The target is a cyanophage baseplate Pam3 plug gp18 domain-containing protein from Clostridium: MYIIPLTPSPNQTFTSTIPVNGKKLKLFFFLRYNTEQKCWQMDISDSNKNYLVCSIPLVCGCNILEQYDYLNIGSAYIVKADTNILDTKPNEYNLGDKFILAWGDNE

The starting binder is an antibody Fv: VH: QVQLVQSGAEVKKPGASVKVSCKGSGYTTNIRYIHWVRQAPGQRLEWIGEIMIVLGRRKYNQKFKGRVTLTVDISASTAYMELSSLRSEDTAVYYCARDRNIGFLGIWGQGTLVTVSS VL: DVVMTQSPLSLPVTPGEPASISCRSSQSLLNEDGYILLNWYLQKPGQSPQLLIYGGQKRESGVPDRFSGSGSGTDFTLKISRVEAEDVGVYYCMQWFQPPFTFGQGTKVEIK

Predicted complex (target, then binder):
């Protein structure tokens, strides 16, 4: 599994080159915090700026890319940094610290 | 629905090692942690350590300094605890456990008796 | 290490009567997000521990409502409103506020 470093900076964009399925993928990310839903959301684009995935909620407990298996961009999980973290999703301030984005091959 | 099934009882001599397995039915990458807990006869439960399945991060109770190793084989849906340099006071039932949603240590294996005798 | 102290250590009860078990921690178990990281377990004879109460007061799925948990940062109580014969065993409190995660001594509940 590969760790994508995150910070709790809303409306951020960044790129990451991720080892997926024996290849390196360059992906473009947009992160925003929805204060009404109290949830981080993520968009993913390819190198041509085409949206691959829109508005994924960053929550624990599942492969957040499960419905996008056909894109061959891997699997992704929000994992708790410590076992004693009770919340099931990051809040506005603790993304990247208490909650880590882990990326792996397609399942 | 999720079950944790542990390997059978073992009898060991002092100084030997033991490796206890913990197989999870439906064991997937969304199981965040496997914990190990032991109970010596007539004693309280004692936390040994944990392993984060996705990243392989481990934390150990300092009491077991350098004697315990936790591993996971995701493809086999099996976690392992290896305890080395066994002593008679290591005689205990060893449990694996995991969270059930937000209920910490909500699912426990059946326990594995390890007996250390000379 | 966080020390967990239970009382009583032995609790003989008559079926149908209430029971109360106390647990004290050597430091607060209230985390920065307002959660109480204290659980109660029952270990019936010959069985693995089973989770009864998590977060100080929340019942695990399938646990009868005669079991209730209460308490604050360092003082916690498990109550059984009407003890039944199936409730015998050793009750443990456990903190998961910080490693090493630690258990109380246990309270053996048995029918008088």
């Amino acid at each position: 599994m590969y760790i994508i470093p995150l910070t709790p900076s809303p409306n951020q964009t960044f790129t990451s080159t991720i080892p997926v399925n024996g290849k390196k993928l360059k992906l473009f990310f947009f992160l925003r915090y929805n204060t009404e839903q109290k949830c981080w959301q993520m968009d993913i684009s390819d190198s041509n700026k085409n949206y691959l995935v829109c508005s994924i909620p960053l929550v624990c407990g599942c492969n957040i890319l499960e419905q996008y298996d056909y894109l061959n961009i891997g699997s992704a999980y929000i994992v708790k940094a410590d076992t004693n973290i009770l919340d099931t999703k990051p809040n506005e301030y603790n993304l990247g610290d208490k909650f880590i984005l882990a990326w792996g091959d397609n399942e | 629905q999720v079950q944790l099934v542990q390997s059978g009882a073992e009898v060991k001599k002092p100084g030997a090692s033991v490796k206890v397995s913990c197989k999870g039915s439906g064991y997937t990458t969304n199981i965040r942690y496997i914990h190990w807990v032991r109970q010596a006869p007539g004693q309280r439960l004692e936390w040994i350590g944990e392993i984060m399945i996705v990243l392989g991060r481990r934390k150990y109770n300092q009491k077991f300094k350098g004697r315990v190793t936790l591993t996971v084989d995701i493809s086999a849906s099996t976690a392992y605890m290896e305890l080395s340099s066994l002593r008679s006071e290591d005689t205990a039932v060893y449990y694996c456990a995991r969270d059930r949603n937000i209920g910490f240590l909500g699912i426990w294996g059946q326990g594995t008796l390890v007996t250390v005798s000379s | 290490d966080v020390v967990m102290t239970q009382s009583p250590l032995s609790l003989p009860v008559t079926p149908g009567e209430p029971a109360s078990i106390s647990c004290r921690s050597s430091q607060s178990l209230l985390n920065e997000d307002g959660y109480i990281l204290l659980n109660w377990y029952l270990q019936k004879p010959g069985q693995s521990p089973q989770l009864l109460i998590y977060g100080g007061q929340k019942r695990e799925s399938g646990v009868p409502d005669r079991f209730s948990g209460s308490g604050s940062g360092t003082d916690f109580t498990l109550k059984i409103s009407r003890v039944e014969a199936e409730d015998v065993g050793v009750y443990y409190c456990m903190q998961w506020f910080q490693p090493p995660f630690t258990f109380g001594q246990g309270t053996k509940v048995e029918i008088k």

The target site combines a largely hydrophobic strand surface, including Tyr77, Val79 and Ile100, with a more polar loop from Ala81 to Thr88. Binder residues are marked heavy or light and numbered sequentially along each chain. All structures and binding outcomes here are computed, not measured. The starting design, which has no reliable pose, is the first template, meaning the best design so far.

## Candidate 1

Heavy Arg57His appears to impair predicted binding. This CDR-H2 edit replaces a long cation with a shorter, mostly neutral ring, but neither version docks reliably enough to show why that matters.

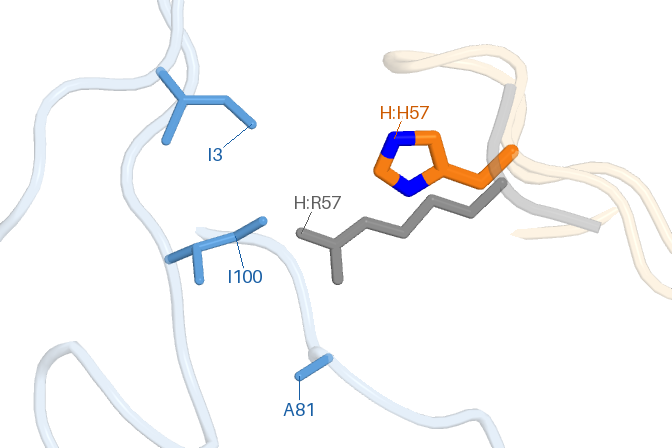
Heavy Arg57His near target Ile3, Ala81 and Ile100, with the old side chain gray, the new one orange and target residues blue. Each close-up shows one of several predicted models, with close polar atoms joined by dashes; the text goes by what most predictions agree on, which may be fewer bonds.

## Candidate 2

The predicted effect of heavy Tyr33Phe, Arg57Lys and Phe104Leu with light Phe101Arg is unfavorable. Together they remove a CDR-H1 hydroxyl, shorten a CDR-H2 cation and take rings from both CDR3 loops. The pose stays uncertain, and no single edit can be blamed.

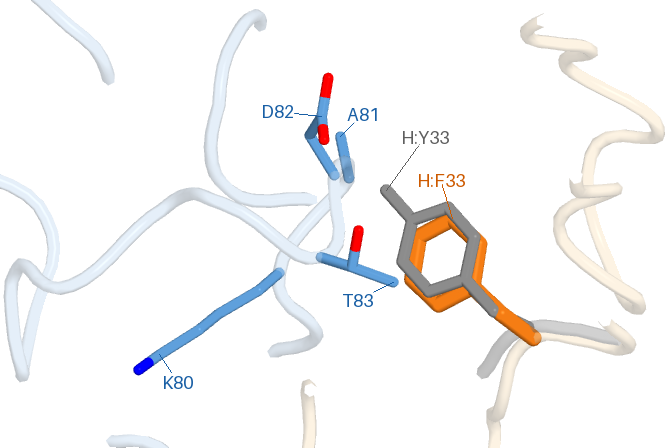
Heavy Tyr33Phe near target Lys80 to Thr83, with the old binder laid onto the new pose.

## Candidate 3

Assuming the binder acquires light Asp33Lys, the complex is expected to be about as stable as before. Reversing this CDR-L1 charge does not settle the pose, and the edit is dropped.

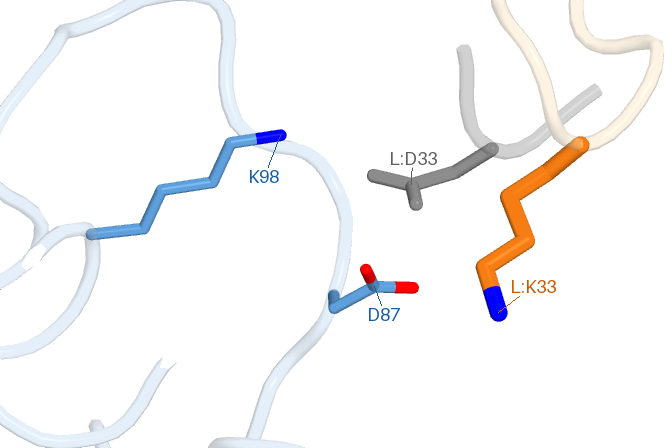
Light Asp33Lys near target Asp87 and Lys98.

## Candidate 4

Incorporating heavy Leu55Gly is predicted to reduce affinity. Glycine removes hydrophobic surface and may loosen CDR-H2, though there are no dependable contacts to confirm a cause.

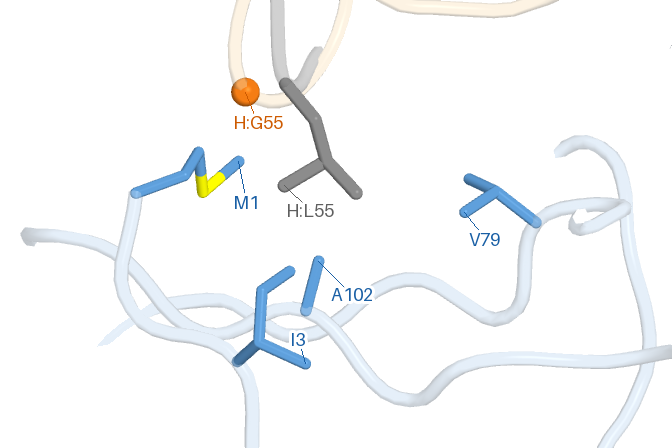
Heavy Leu55Gly near target Met1, Ile3, Val79 and Ala102.

## Candidate 5

Swapped into the template, light Asp33Tyr impairs modelled binding. A bulky aromatic replaces the small CDR-L1 acid, and the binder's placement remains unresolved.

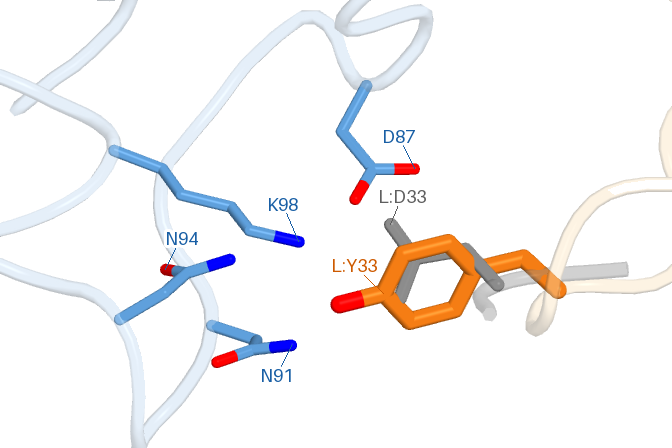
Light Asp33Tyr near target Asp87, Asn91, Asn94 and Lys98.

## Candidate 6

Light Phe101Arg, taken alone, weakens predicted affinity. CDR-L3 may need a hydrophobic ring here rather than a charge, but no trustworthy pose supports that inference.

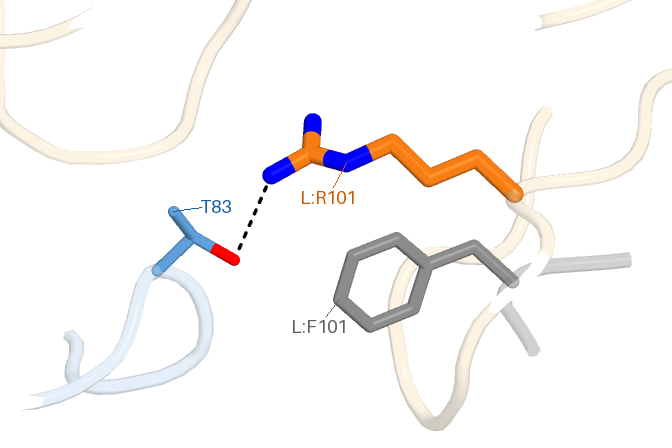
Light Phe101Arg near target Thr83.

## Candidate 7

Light Asn31Val appears to worsen computed binding. It trades a polar CDR-L1 amide for a branched hydrophobe, and the uncertain docking leaves the loss unexplained.

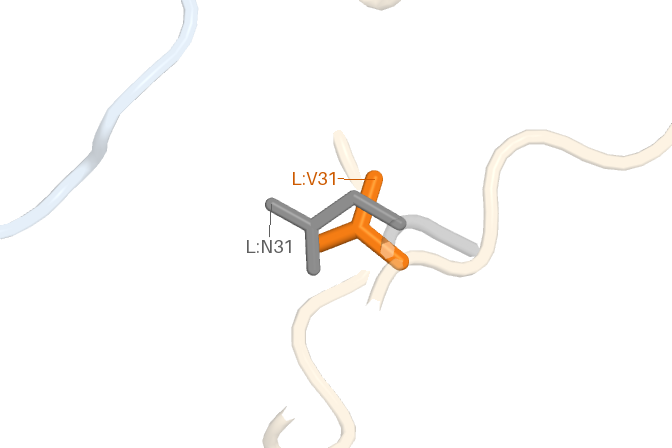
Light Asn31Val, with the old binder laid onto the new pose and no target residue close enough to draw.

## Candidate 8

For heavy Arg32Trp, Met52Trp and Leu55Trp with light Asp33Gln, the computed effect on binding is unfavorable. The large indoles could crowd CDR-H1 and CDR-H2, but the pose is undefined and the edits cannot be separated.

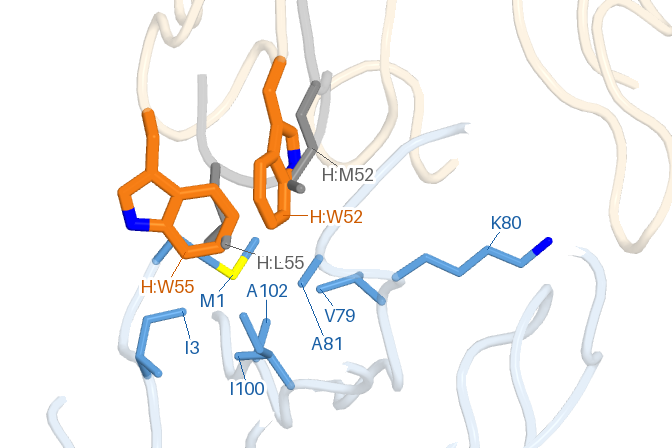
Heavy Met52Trp and Leu55Trp near target residues including Val79, Ala81 and Ile100.

## Candidate 9

With heavy Tyr33Pro, the complex is predicted to be far more stable. The binder now takes a defined pose, although this CDR-H1 proline makes no consistent contact with the target. The benefit is probably indirect: proline may restrict the loop to a useful shape, or losing the tyrosine may let the target approach. This candidate becomes the template.

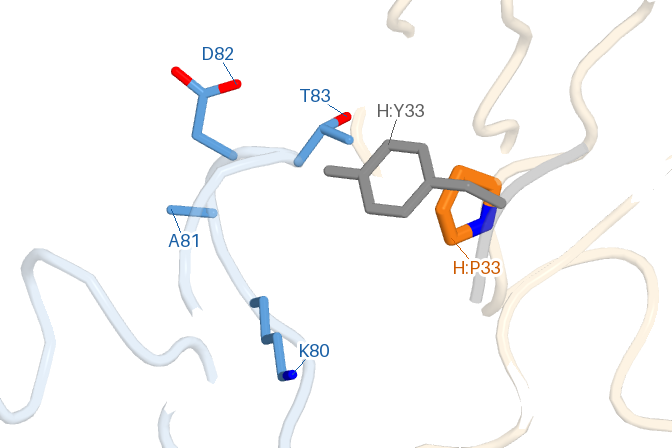
Heavy Tyr33Pro near target Lys80, Ala81, Asp82 and Thr83.

## Candidate 10

Incorporating heavy Arg32Phe is expected to leave affinity about the same. The CDR-H1 arginine hydrogen-bonds to the backbone of target Gly61, whereas phenylalanine rests against target Tyr77 and Val79. Heavy Tyr27 gains contacts with target Met1, Ser75 and Tyr77, while light Asp33 loses its salt bridge to target Lys98. Gains and losses plausibly cancel, and the template stays.

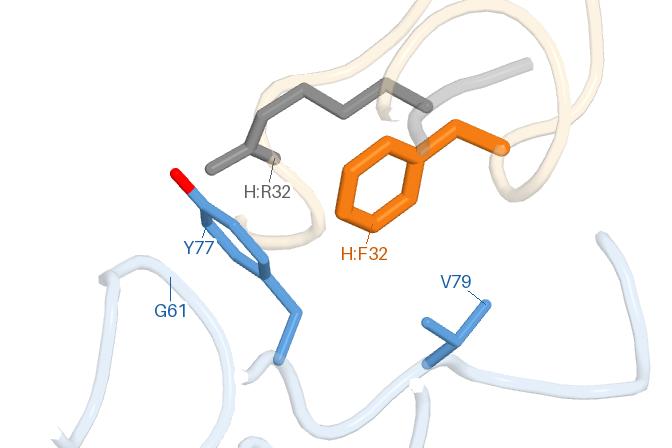
Heavy Arg32Phe near target Gly61, Tyr77 and Val79.

## Candidate 11

Placed in the template, heavy Ile31Met does not appreciably alter predicted binding. The longer CDR-H1 side chain still meets target Met1 and Tyr77 and also reaches Ala102 and Trp103. Heavy Asn30 and Ile74 gain packing against target Met1. Possibly offsetting this, heavy Arg57 loses its hydrogen bond to target Thr83 and heavy Asn101 leaves target Cys60. The edit is not kept.

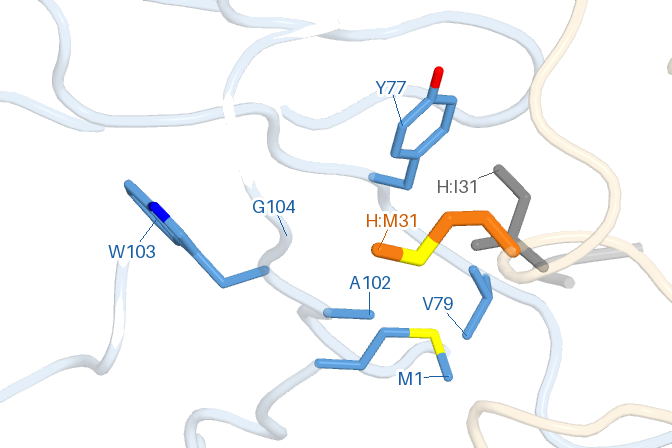
Heavy Ile31Met near target residues including Met1, Tyr77, Ala102 and Trp103.

## Candidate 12

Heavy Arg32His weakens modelled affinity. Histidine gives up the bond to target Gly61 and lies against Tyr77. The pose shifts, adding contacts with target Met1, Ile3 and Asp82 but pulling heavy Asn101 from target Cys60, Gly61 and Lys80. Since phenylalanine loses the arginine's bond without penalty, the disturbance to CDR-H3 is the likelier cause.

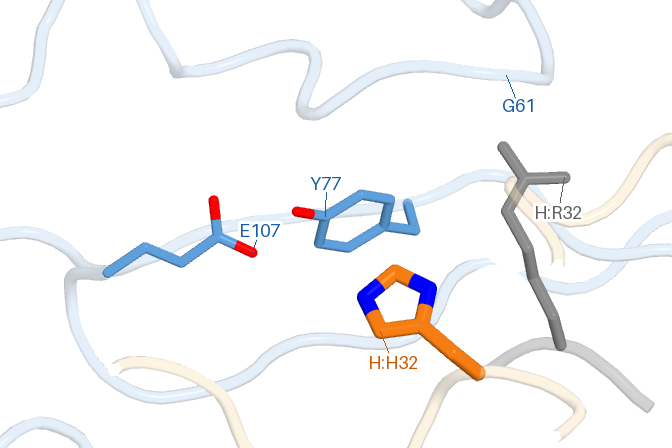
Heavy Arg32His near target Gly61, Tyr77 and Glu107.

## Candidate 13

Heavy Leu55Asn appears to impair predicted binding severely. The CDR-H2 leucine covers target Val79 and Ala81, and with asparagine the binder no longer docks reliably. The side chains are similar in size, which suggests that this hydrophobic patch tolerates a polar amide poorly.

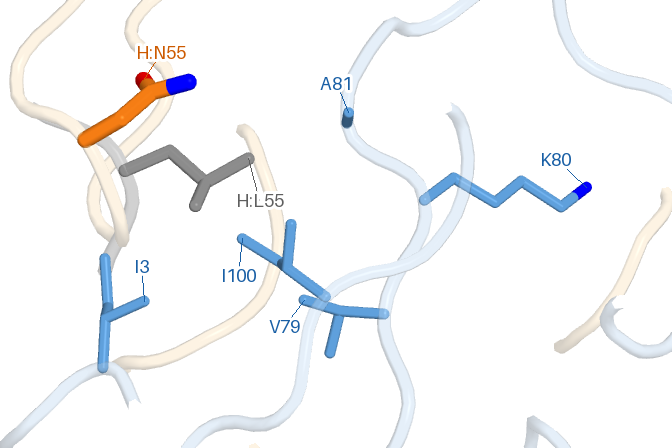
Heavy Leu55Asn near target residues including Val79, Ala81 and Ile100.

## Candidate 14

The predicted effect of light Tyr35Gln on binding is favorable. Like the tyrosine, this CDR-L1 glutamine touches target Leu86 and hydrogen-bonds to Asp87, though it no longer packs against that aspartate. Light Asp33 also loses its salt bridge to target Lys98. A slimmer, flexible donor may suit this loop, but the contacts alone do not explain the gain. The edit joins the template.

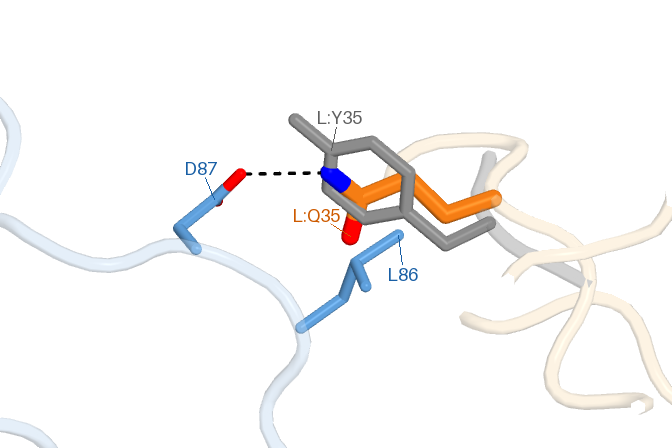
Light Tyr35Gln near target Leu86 and Asp87.

## Candidate 15

If this newer template acquires light Asp33Tyr, the complex is expected to be less stable. The aspartate sits near the like charge of target Asp87, while tyrosine removes that pairing and hydrogen-bonds to target Asn94. Both changes look helpful, so the contacts do not account for the result.

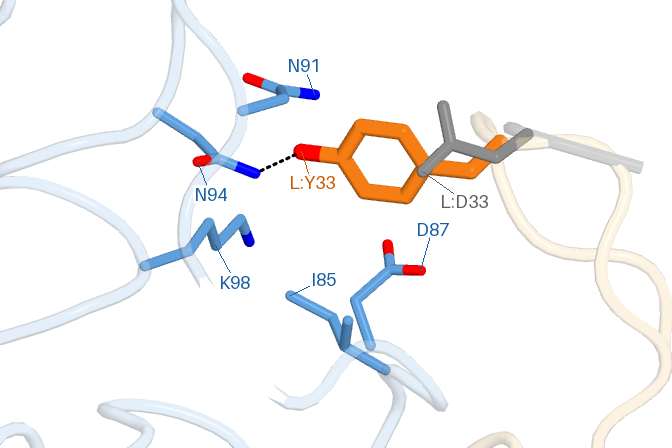
Light Asp33Tyr near target residues including Asp87, Asn94 and Lys98.

## Candidate 16

Incorporating heavy Asn30Gln, Arg32Phe, Asn101Pro and Ile102Ala is predicted to boost affinity. In CDR-H1, the longer heavy Gln30 turns a glancing contact with target Met1 into packing and a hydrogen bond to its backbone. Heavy Phe32 only grazes target Gly61, losing the arginine's bond, while heavy Tyr27 gains contacts with target Met1, Gly104 and Asp105.

In CDR-H3, heavy Pro101 keeps the contact with target Gly61 and the backbone hydrogen bond to Lys80, but releases Cys60 and Thr88. Heavy Ala102 gives up most of the packing against target Thr88. Elsewhere, heavy Leu55 leaves target Val79 and light Trp96 leaves target Thr83. A better grip on the target's termini and a stiffer CDR-H3 may outweigh these losses, but no edit can be credited alone. All four carry forward.

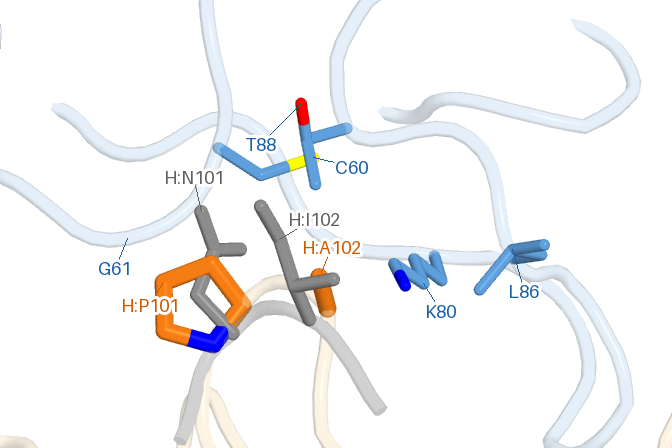
Heavy Asn101Pro and Ile102Ala near target Cys60, Gly61, Lys80, Leu86 and Thr88.

## Candidate 17

Swapped into the template, heavy Tyr27Arg, Phe32His and Glu50Val with light Gln35Lys impair modelled binding. Heavy Arg27 gains a salt bridge to target Glu107 and a hydrogen bond to Ser75, but loses the tyrosine's broad packing. Heavy His32 makes no lasting contact, heavy Val50 in CDR-H2 touches target Thr83 without the former hydrogen bond, and light Lys35 bridges to target Asp87.

Packing grows elsewhere around target Thr83 and Met1, but heavy Ile31 and Met52 leave target Val79, and heavy Gln30 loses its bond to target Met1. The new salt bridges seem not to repay these losses, though the cost cannot be assigned to one edit.

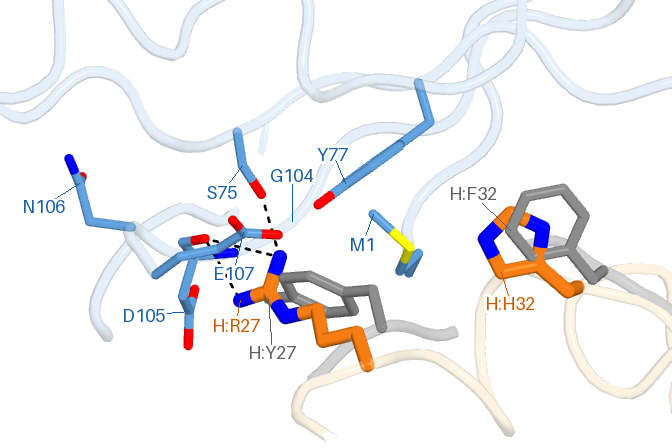
Heavy Tyr27Arg and Phe32His near target residues including Met1, Ser75, Tyr77, Asp105 and Glu107.

## What the target wants

The best design is candidate 16, predicted to bind far better than the start and with a confident interface. It carries heavy Asn30Gln, Arg32Phe, Tyr33Pro, Asn101Pro and Ile102Ala, plus light Tyr35Gln.

Its sequence is: VH: QVQLVQSGAEVKKPGASVKVSCKGSGYTTQIFPIHWVRQAPGQRLEWIGEIMIVLGRRKYNQKFKGRVTLTVDISASTAYMELSSLRSEDTAVYYCARDRPAGFLGIWGQGTLVTVSS VL: DVVMTQSPLSLPVTPGEPASISCRSSQSLLNEDGQILLNWYLQKPGQSPQLLIYGGQKRESGVPDRFSGSGSGTDFTLKISRVEAEDVGVYYCMQWFQPPFTFGQGTKVEIK

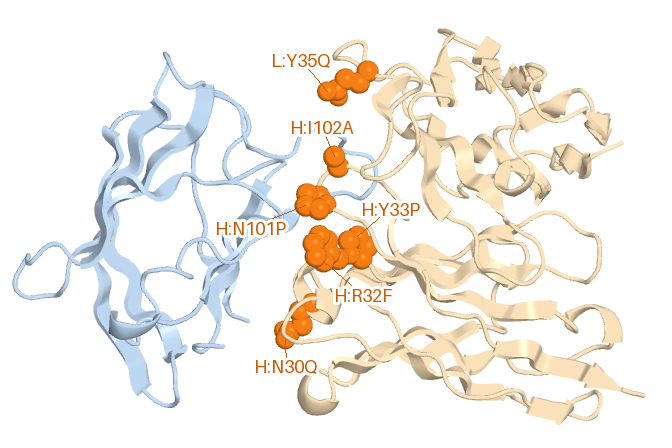
The whole final complex, with the target pale blue, the binder pale orange and side chains that differ from the start as orange spheres.

The predictions favor hydrophobic cover for the target's strands and nearby Met1, supplied by heavy Tyr27, Ile31, Met52 and Leu55. At the edge, heavy Tyr27 and Gln30 add hydrogen bonds to the target backbone.

Along the target loop, they favor polar partners alongside rings. Heavy Glu50 and Arg57 hydrogen-bond to target Thr83, while heavy Phe104 and light Phe101 pack against it. Light Trp96 spans target Asn84 to Leu86, and light Gln35 bonds to target Asp87. Salt bridges join heavy Lys59 to target Asp82 and light Glu32 to target Lys98.

Loop shape also seems important: proline at heavy 33 gives the largest predicted gain without steady contact, and heavy Pro101 preserves a backbone bond to target Lys80. The predictions disfavor glycine or asparagine at heavy 55, histidine at heavy 32 or 57, valine at light 31, tyrosine at light 33 and arginine at light 101. An added contact is worth judging against what the rest of the interface gives up for it.